Target, a STAS/SEC14 domain-containing protein from Sphingomonas: MNPTHTIRADPQQKLVDITLAGLFDVPRVIRLAVEVKAAIDSLALARHEHLTLIDVSDFSLQSQDVISALQSAFSNPRYASRRLAVITDKSLSPMQVQRVLKRDTVQWFDNRREAEVWLRADQPTHSP

Starting nanobody: EVQLVESGGGLVQAGGSLRLSCVASGITIENDLMAWYRQPPGNERDWVATISGGLKLYADSVKGRFTVSRDNAKNTLYLQMNSLEPEDTATYYCWDLFDDIWGQGTLVTVSS

Predicted starting complex, target first:
Amino acid sequence: MNPTHTIRADPQQKLVDITLAGLFDVPRVIRLAVEVKAAIDSLALARHEHLTLIDVSDFSLQSQDVISALQSAFSNPRYASRRLAVITDKSLSPMQVQRVLKRDTVQWFDNRREAEVWLRADQPTHSP
Amino acid sequence: EVQLVESGGGLVQAGGSLRLSCVASGITIENDLMAWYRQPPGNERDWVATISGGLKLYADSVKGRFTVSRDNAKNTLYLQMNSLEPEDTATYYCWDLFDDIWGQGTLVTVSS
């Protein structure tokens, strides 16, 4: 039940890779939002060019305050990704997260490999 | 330049009230997630309250006593603090998520 989050920015893949686990409180949501913003900024890309992968397979059911804070902190269009892949286990209802993330550019997966394949299919494979 | 400037702190007796203000310049705060934090003497900064749009959230220690609000026309964030206790003594800071900036703080001292 101890909350954790990890965030990795990968400039070669233009990717922000996020894992969330456990039960959050509002201060942790705020810290997460600051760190995600910094990771996006570190890629030095034009708006909406980065990709995001979020693994919530170990995320507990969150309180309404935490869900509301997440919705608010991550609804800013300045930081929206080109594609968002969400990895969840089959016990979490996609409808809870769909309520937060209703976009054509969001896809749900039960494994990381398929999520990564889908994210990379959007990127140019052309070389000079 | 983006700045947040807090004011309204001071000395107040327990049970009293204060209203803190945070005036923003260089940004429009209307849609930003903003928060109040406080740093008691000799301690770390603690989260107090958050406002974003119509959402208002509070730390358990201040629920029912403190109210966060925003006046978009004045580009100003407020913290109304009622039923103050000596444990509320701290420097209070406002903070903005999207620019990740802090004000310089305003001291609140609650005497018993």

The site combines helical target residues (V26, P27, I30, A33, V34, K37, D65, S68, A69, S72, A73) with loop residues N76, R78 and Y79. The nanobody, numbered sequentially, starts out touching it through all three CDRs and framework residue W47. All structures and outcomes here are computed, and none is measured. Every swap is in the binder, and each candidate is built from and compared with the best design so far.

## Candidate 1: L55Y, W95L

With L55Y and W95L, predicted binding is much weaker. In the starting design, CDR2's L55 rests on target S68, and CDR3's W95 covers target I30 and V34. The candidate has no reliable pose, and either swap could be responsible.

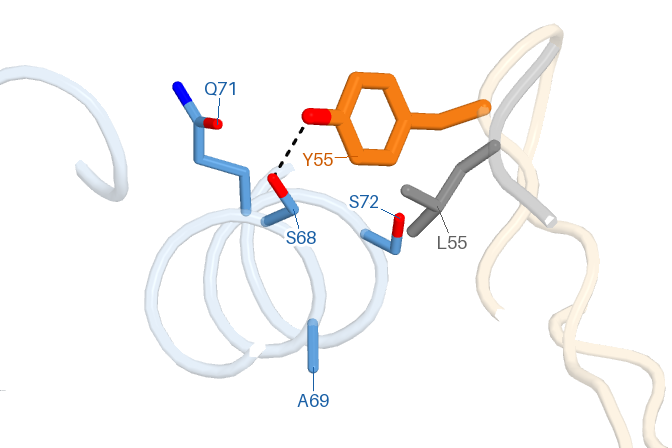
L55Y near target S68, A69, Q71 and S72, with the old side chain gray, the new one orange and target residues blue. These views use one predicted model apiece and draw its polar contacts as dashes; the text counts only contacts that most of the models share.

## Candidate 2: L33V

L33V sends computed binding sharply down. CDR1's L33 touches target A73, and with the shorter, β-branched valine the model cannot place the nanobody confidently. That one small contact does not explain so large a drop.

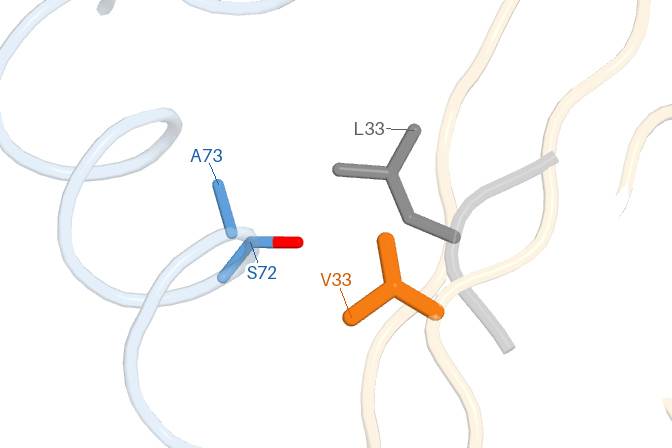
L33V beside target S72 and A73.

## Candidate 3: S52I

S52I is expected to reduce affinity. In CDR2, S52 hydrogen-bonds to target S72. Isoleucine lies against target A69 and S72 but has no hydroxyl, so the added packing apparently fails to repay the lost bond.

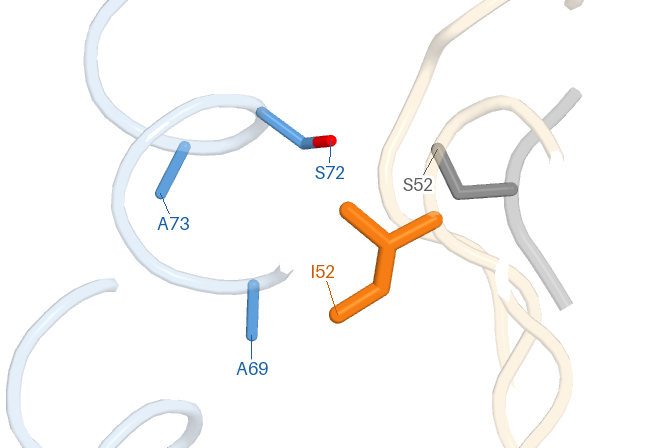
S52I with target A69, S72 and A73.

## Candidate 4: L33W

L33W makes predicted binding stronger. Where leucine reaches only target A73, tryptophan also meets I30, A69 and S72. Its broad ring plausibly buries more of this largely nonpolar surface. The swap is carried forward.

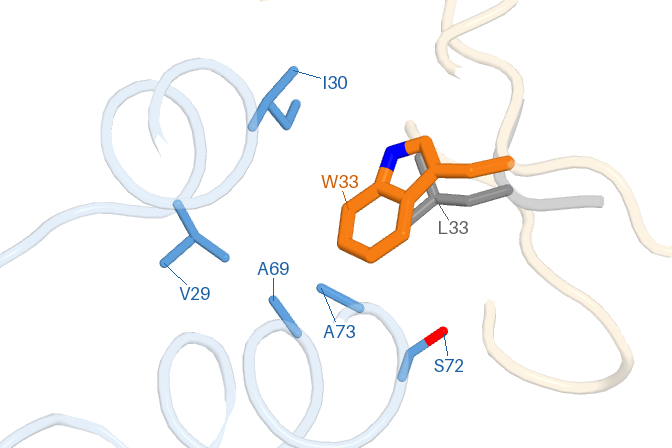
L33W among target V29, I30, A69, S72 and A73.

## Candidate 5: L55Y

With L55Y alone, the nanobody is far less likely to bind, by the model. Leucine sits against target S68, whereas the tyrosine variant finds no dependable pose. The ring may be too bulky here, and it could account for candidate 1 without any harm from W95L.

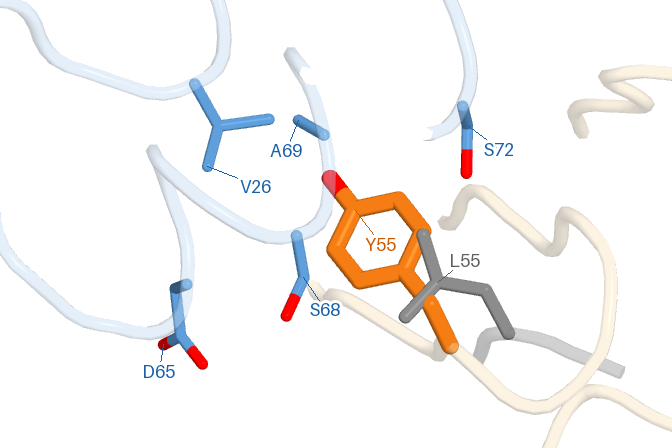
L55Y near target V26, D65, S68, A69 and S72.

## Candidate 6: L97F, D100L

Computed binding goes up with L97F and D100L, both in CDR3. L97 touches only target V34 in the best design so far, while F97 spans A33, V34, K37 and Y79. Position 100 goes from no stable contact to resting on target V34. Either may help by burying nonpolar surface, and both are kept.

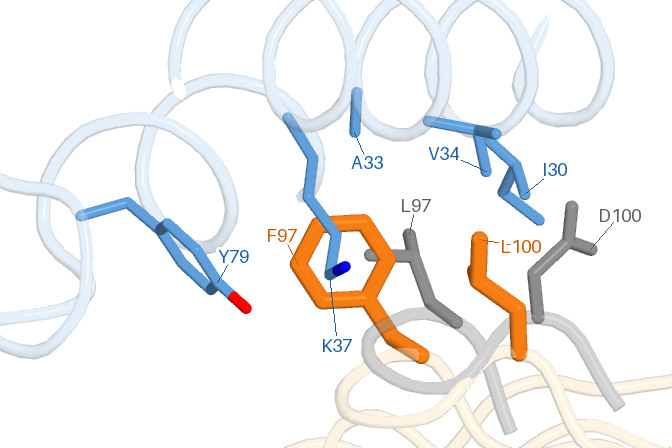
L97F and D100L with target I30, A33, V34, K37 and Y79.

## Candidate 7: S52I

On this newer background, S52I makes predicted binding weaker. The hydrogen bond to target S72 again becomes simple packing, which supports the inference that this spot prefers a polar partner.

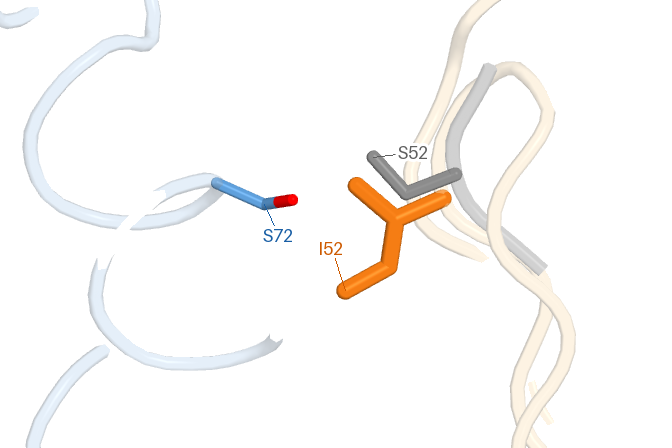
S52I next to target S72.

## Candidate 8: L57F

L57F is expected to reduce affinity greatly. Phenylalanine keeps this CDR2 leucine's contacts with target V26, D65 and A69 and adds S68. However, binder L55 loses target S68, and binder F97 and F98 both lose target Y79. The ring may shift the whole nanobody, at a cost beyond its local gain.

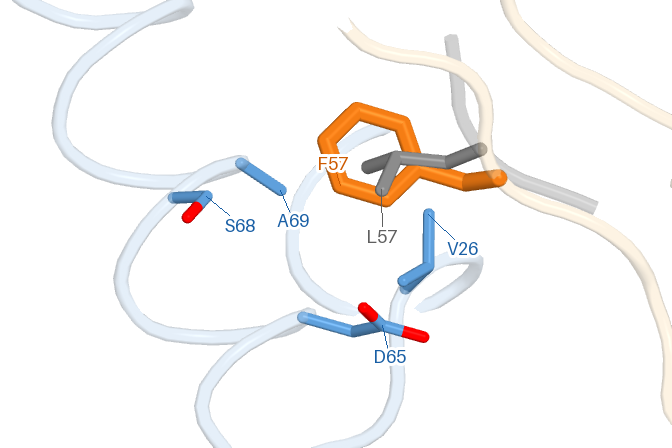
L57F with target V26, D65, S68 and A69.

## Candidate 9: W33L, S52N, F97L

Together, W33L, S52N and F97L leave predicted binding much weaker. Position 33 gives up target I30 and A33, position 97 gives up K37 and Y79, and binder F98 slips off target R78. N52 still hydrogen-bonds to target S72. Lost aromatic packing is a likely cause, though asparagine cannot be cleared.

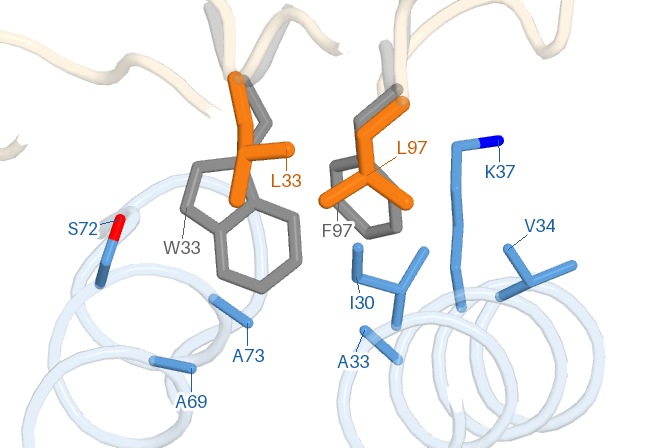
F97L and W33L among target I30, A33, V34, K37, A69, S72 and A73.

## Candidate 10: T50I, F98I, L100I

T50I, F98I and L100I leave computed binding about level. In CDR2, I50 settles against target I30, which threonine only grazes. Position 98 trades packing on target N76, R78 and Y79 for a backbone hydrogen bond to K37, while I100 stays on V34. Gains and losses may cancel, and none of the swaps is kept.

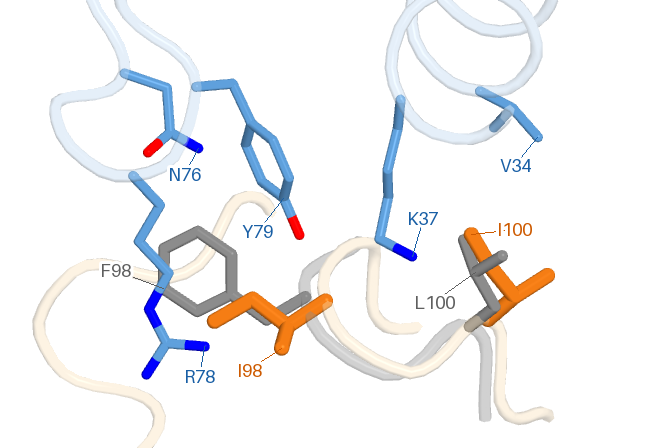
F98I and L100I with target V34, K37, N76, R78 and Y79.

## Candidate 11: L100E

Predicted binding is essentially unchanged by L100E. The side chain leaves target V34 to lie along K37 and form a salt bridge with it. Binder F97 gains a backbone hydrogen bond to target K37 but loses Y79. The exchange seems even, and L100 stays.

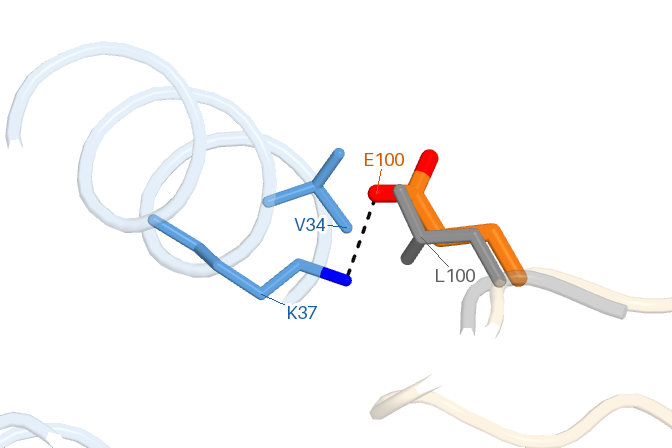
L100E beside target V34 and K37.

## Candidate 12: L57D, F97G

L57D with F97G is far less likely to bind, by the model, and yields no trustworthy pose. Aspartate puts a negative charge where leucine meets target V26, A69 and the acidic D65. Glycine removes the ring spanning target A33, V34, K37 and Y79. Either could be costly.

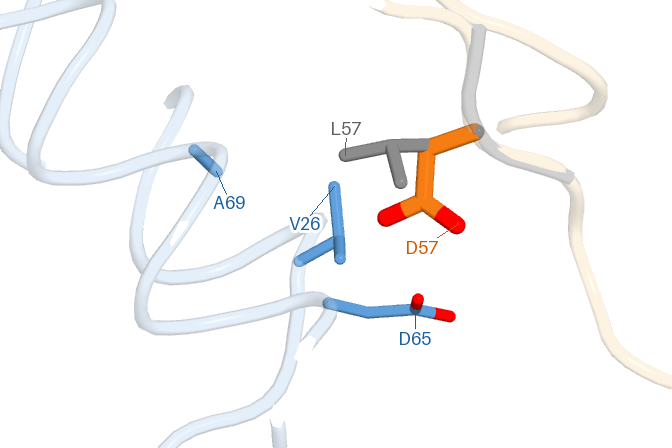
L57D overlaid on the earlier design's pose, with target V26, D65 and A69.

## Candidate 13: S52T, L57S

Computed binding falls steeply with S52T and L57S, and the pose becomes uncertain. Threonine retains a hydroxyl that could serve target S72, but adds a methyl group. Serine offers little to replace leucine's packing on target V26, D65 and A69. Their effects cannot be separated.

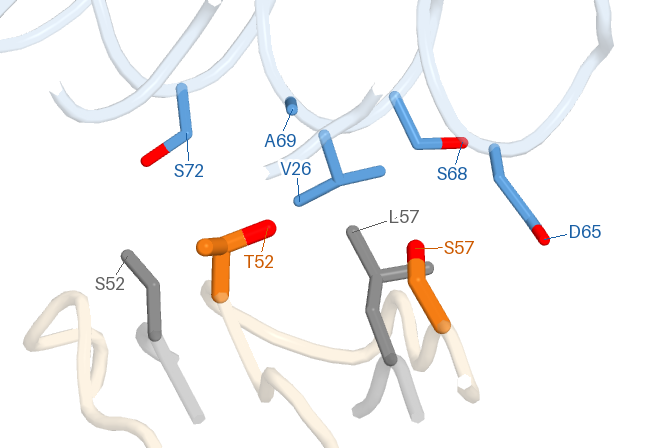
L57S and S52T near target V26, D65, S68, A69 and S72.

## Candidate 14: W33M, F98E, L100E

W33M, F98E and L100E are expected to enhance affinity. F98 packs against target N76, R78 and Y79, whereas E98 forms a salt bridge with R78, a hydrogen bond to Y79 and a backbone hydrogen bond to K37. E100 leaves target V34 to pair with K37, which binder F97's backbone also bonds to. M33 holds no lasting contact, giving up target I30, A33 and A73.

Acidic side chains plausibly suit this basic patch. L100E alone makes no difference in candidate 11, which points toward E98 or the combination, though M33's role is unresolved. All three are carried forward.

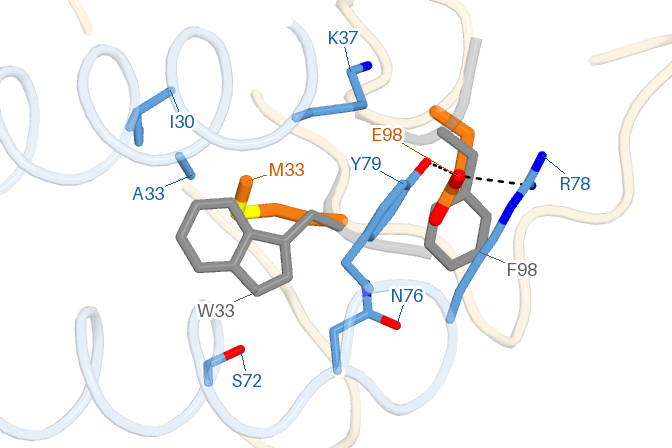
F98E and W33M with target I30, A33, K37, S72, N76, R78 and Y79.

## Candidate 15: L55H, L57I, D99Y

With L55H, L57I and D99Y, predicted binding is far weaker and no convincing pose emerges. The two leucines cover target S68, V26, D65 and A69, while CDR3's D99 only brushes K37. Altered CDR2 shape may be the trouble, but the lost charge or added bulk at 99 could also matter.

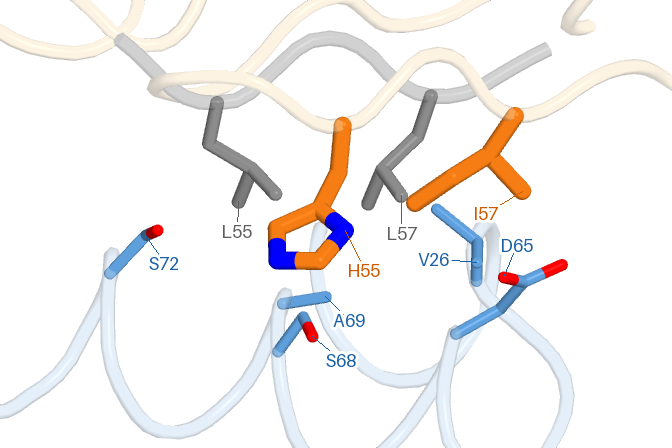
L57I and L55H near target V26, D65, S68, A69 and S72.

## Candidate 16: L57D, E100I

L57D and E100I bring computed binding down heavily, again without a reliable pose. Isoleucine cannot keep the salt bridge to target K37, but it is tolerated in candidate 10. The likelier cause is D57, which replaces nonpolar packing with a like charge beside target D65.

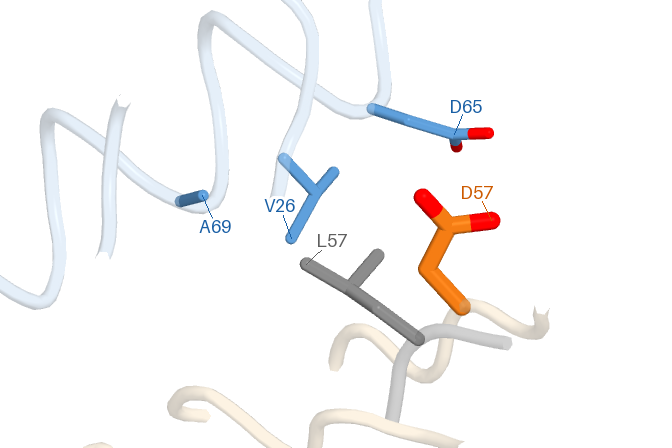
L57D with target V26, D65 and A69.

## Candidate 17: F97S, E98M

F97S with E98M is less likely to bind, by the model. Serine only skims target V34 and K37, losing the ring's broad coverage. M98 packs against target K37, R78 and Y79 and keeps its backbone bond, but loses the salt bridge and the bond to Y79. Binder E100 also moves from target K37 to V34, and binder M33 picks up target A73. The CDR3 losses probably dominate.

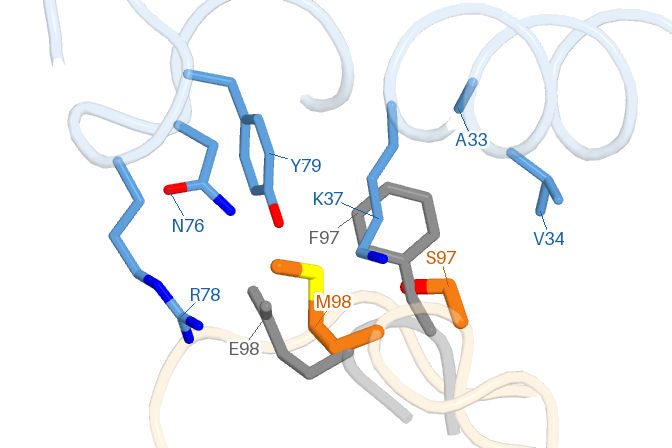
E98M and F97S with target A33, V34, K37, N76, R78 and Y79.

## Candidate 18: T28D, E100Q

T28D and E100Q make little difference to predicted binding. CDR1 position 28 has no stable target contact either way. Q100 rests on target V34, and both the salt bridge and binder F97's backbone bond to K37 disappear, suggesting that they are dispensable. Neither swap is kept.

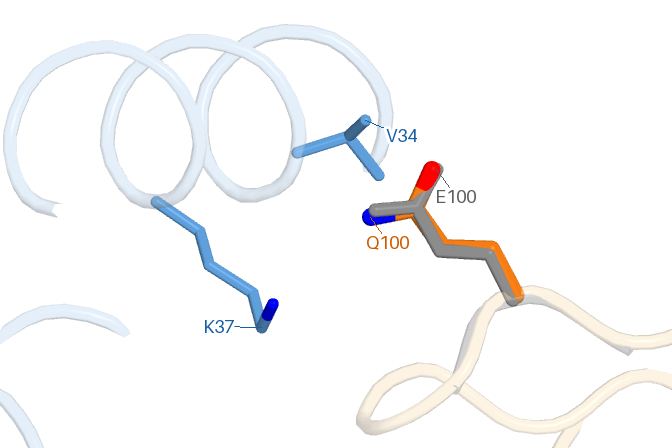
E100Q beside target V34 and K37.

## The resulting design

Candidate 14 is the best overall: EVQLVESGGGLVQAGGSLRLSCVASGITIENDMMAWYRQPPGNERDWVATISGGLKLYADSVKGRFTVSRDNAKNTLYLQMNSLEPEDTATYYCWDFEDEIWGQGTLVTVSS

It differs from the start by L33M, L97F, F98E and D100E. Its predicted binding is much stronger, and its interface is modelled with confidence.

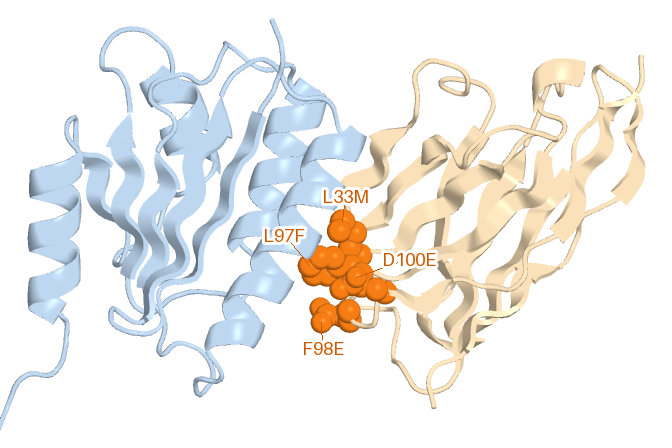
The final complex, target pale blue and binder pale orange, with side chains that differ from the start as orange spheres.

## What this target wants

The predictions favor a nonpolar core, with binder W47 on target V26, P27 and I30, W95 on I30 and V34, and an aromatic F97 reaching A33, V34, K37 and Y79. Neither tryptophan is tested alone. Around that core they favor complementary charge: binder E98 meets target R78 and Y79, and framework K63 pairs with target D65. Position 100 is flexible, accepting nonpolar, neutral polar or acidic side chains. At 33, tryptophan outperforms leucine and valine fares badly, yet the best design carries a methionine with no steady contact.

In CDR2, the predictions favor keeping S52 for its hydrogen bond to target S72, L55 against S68, and L57 against V26, D65 and A69. Every candidate that alters one of these three loses computed binding. The clearest things to avoid are isoleucine at 52, tyrosine at 55 and phenylalanine at 57. Combined swaps also argue against an acid facing target D65 and against shrinking F97.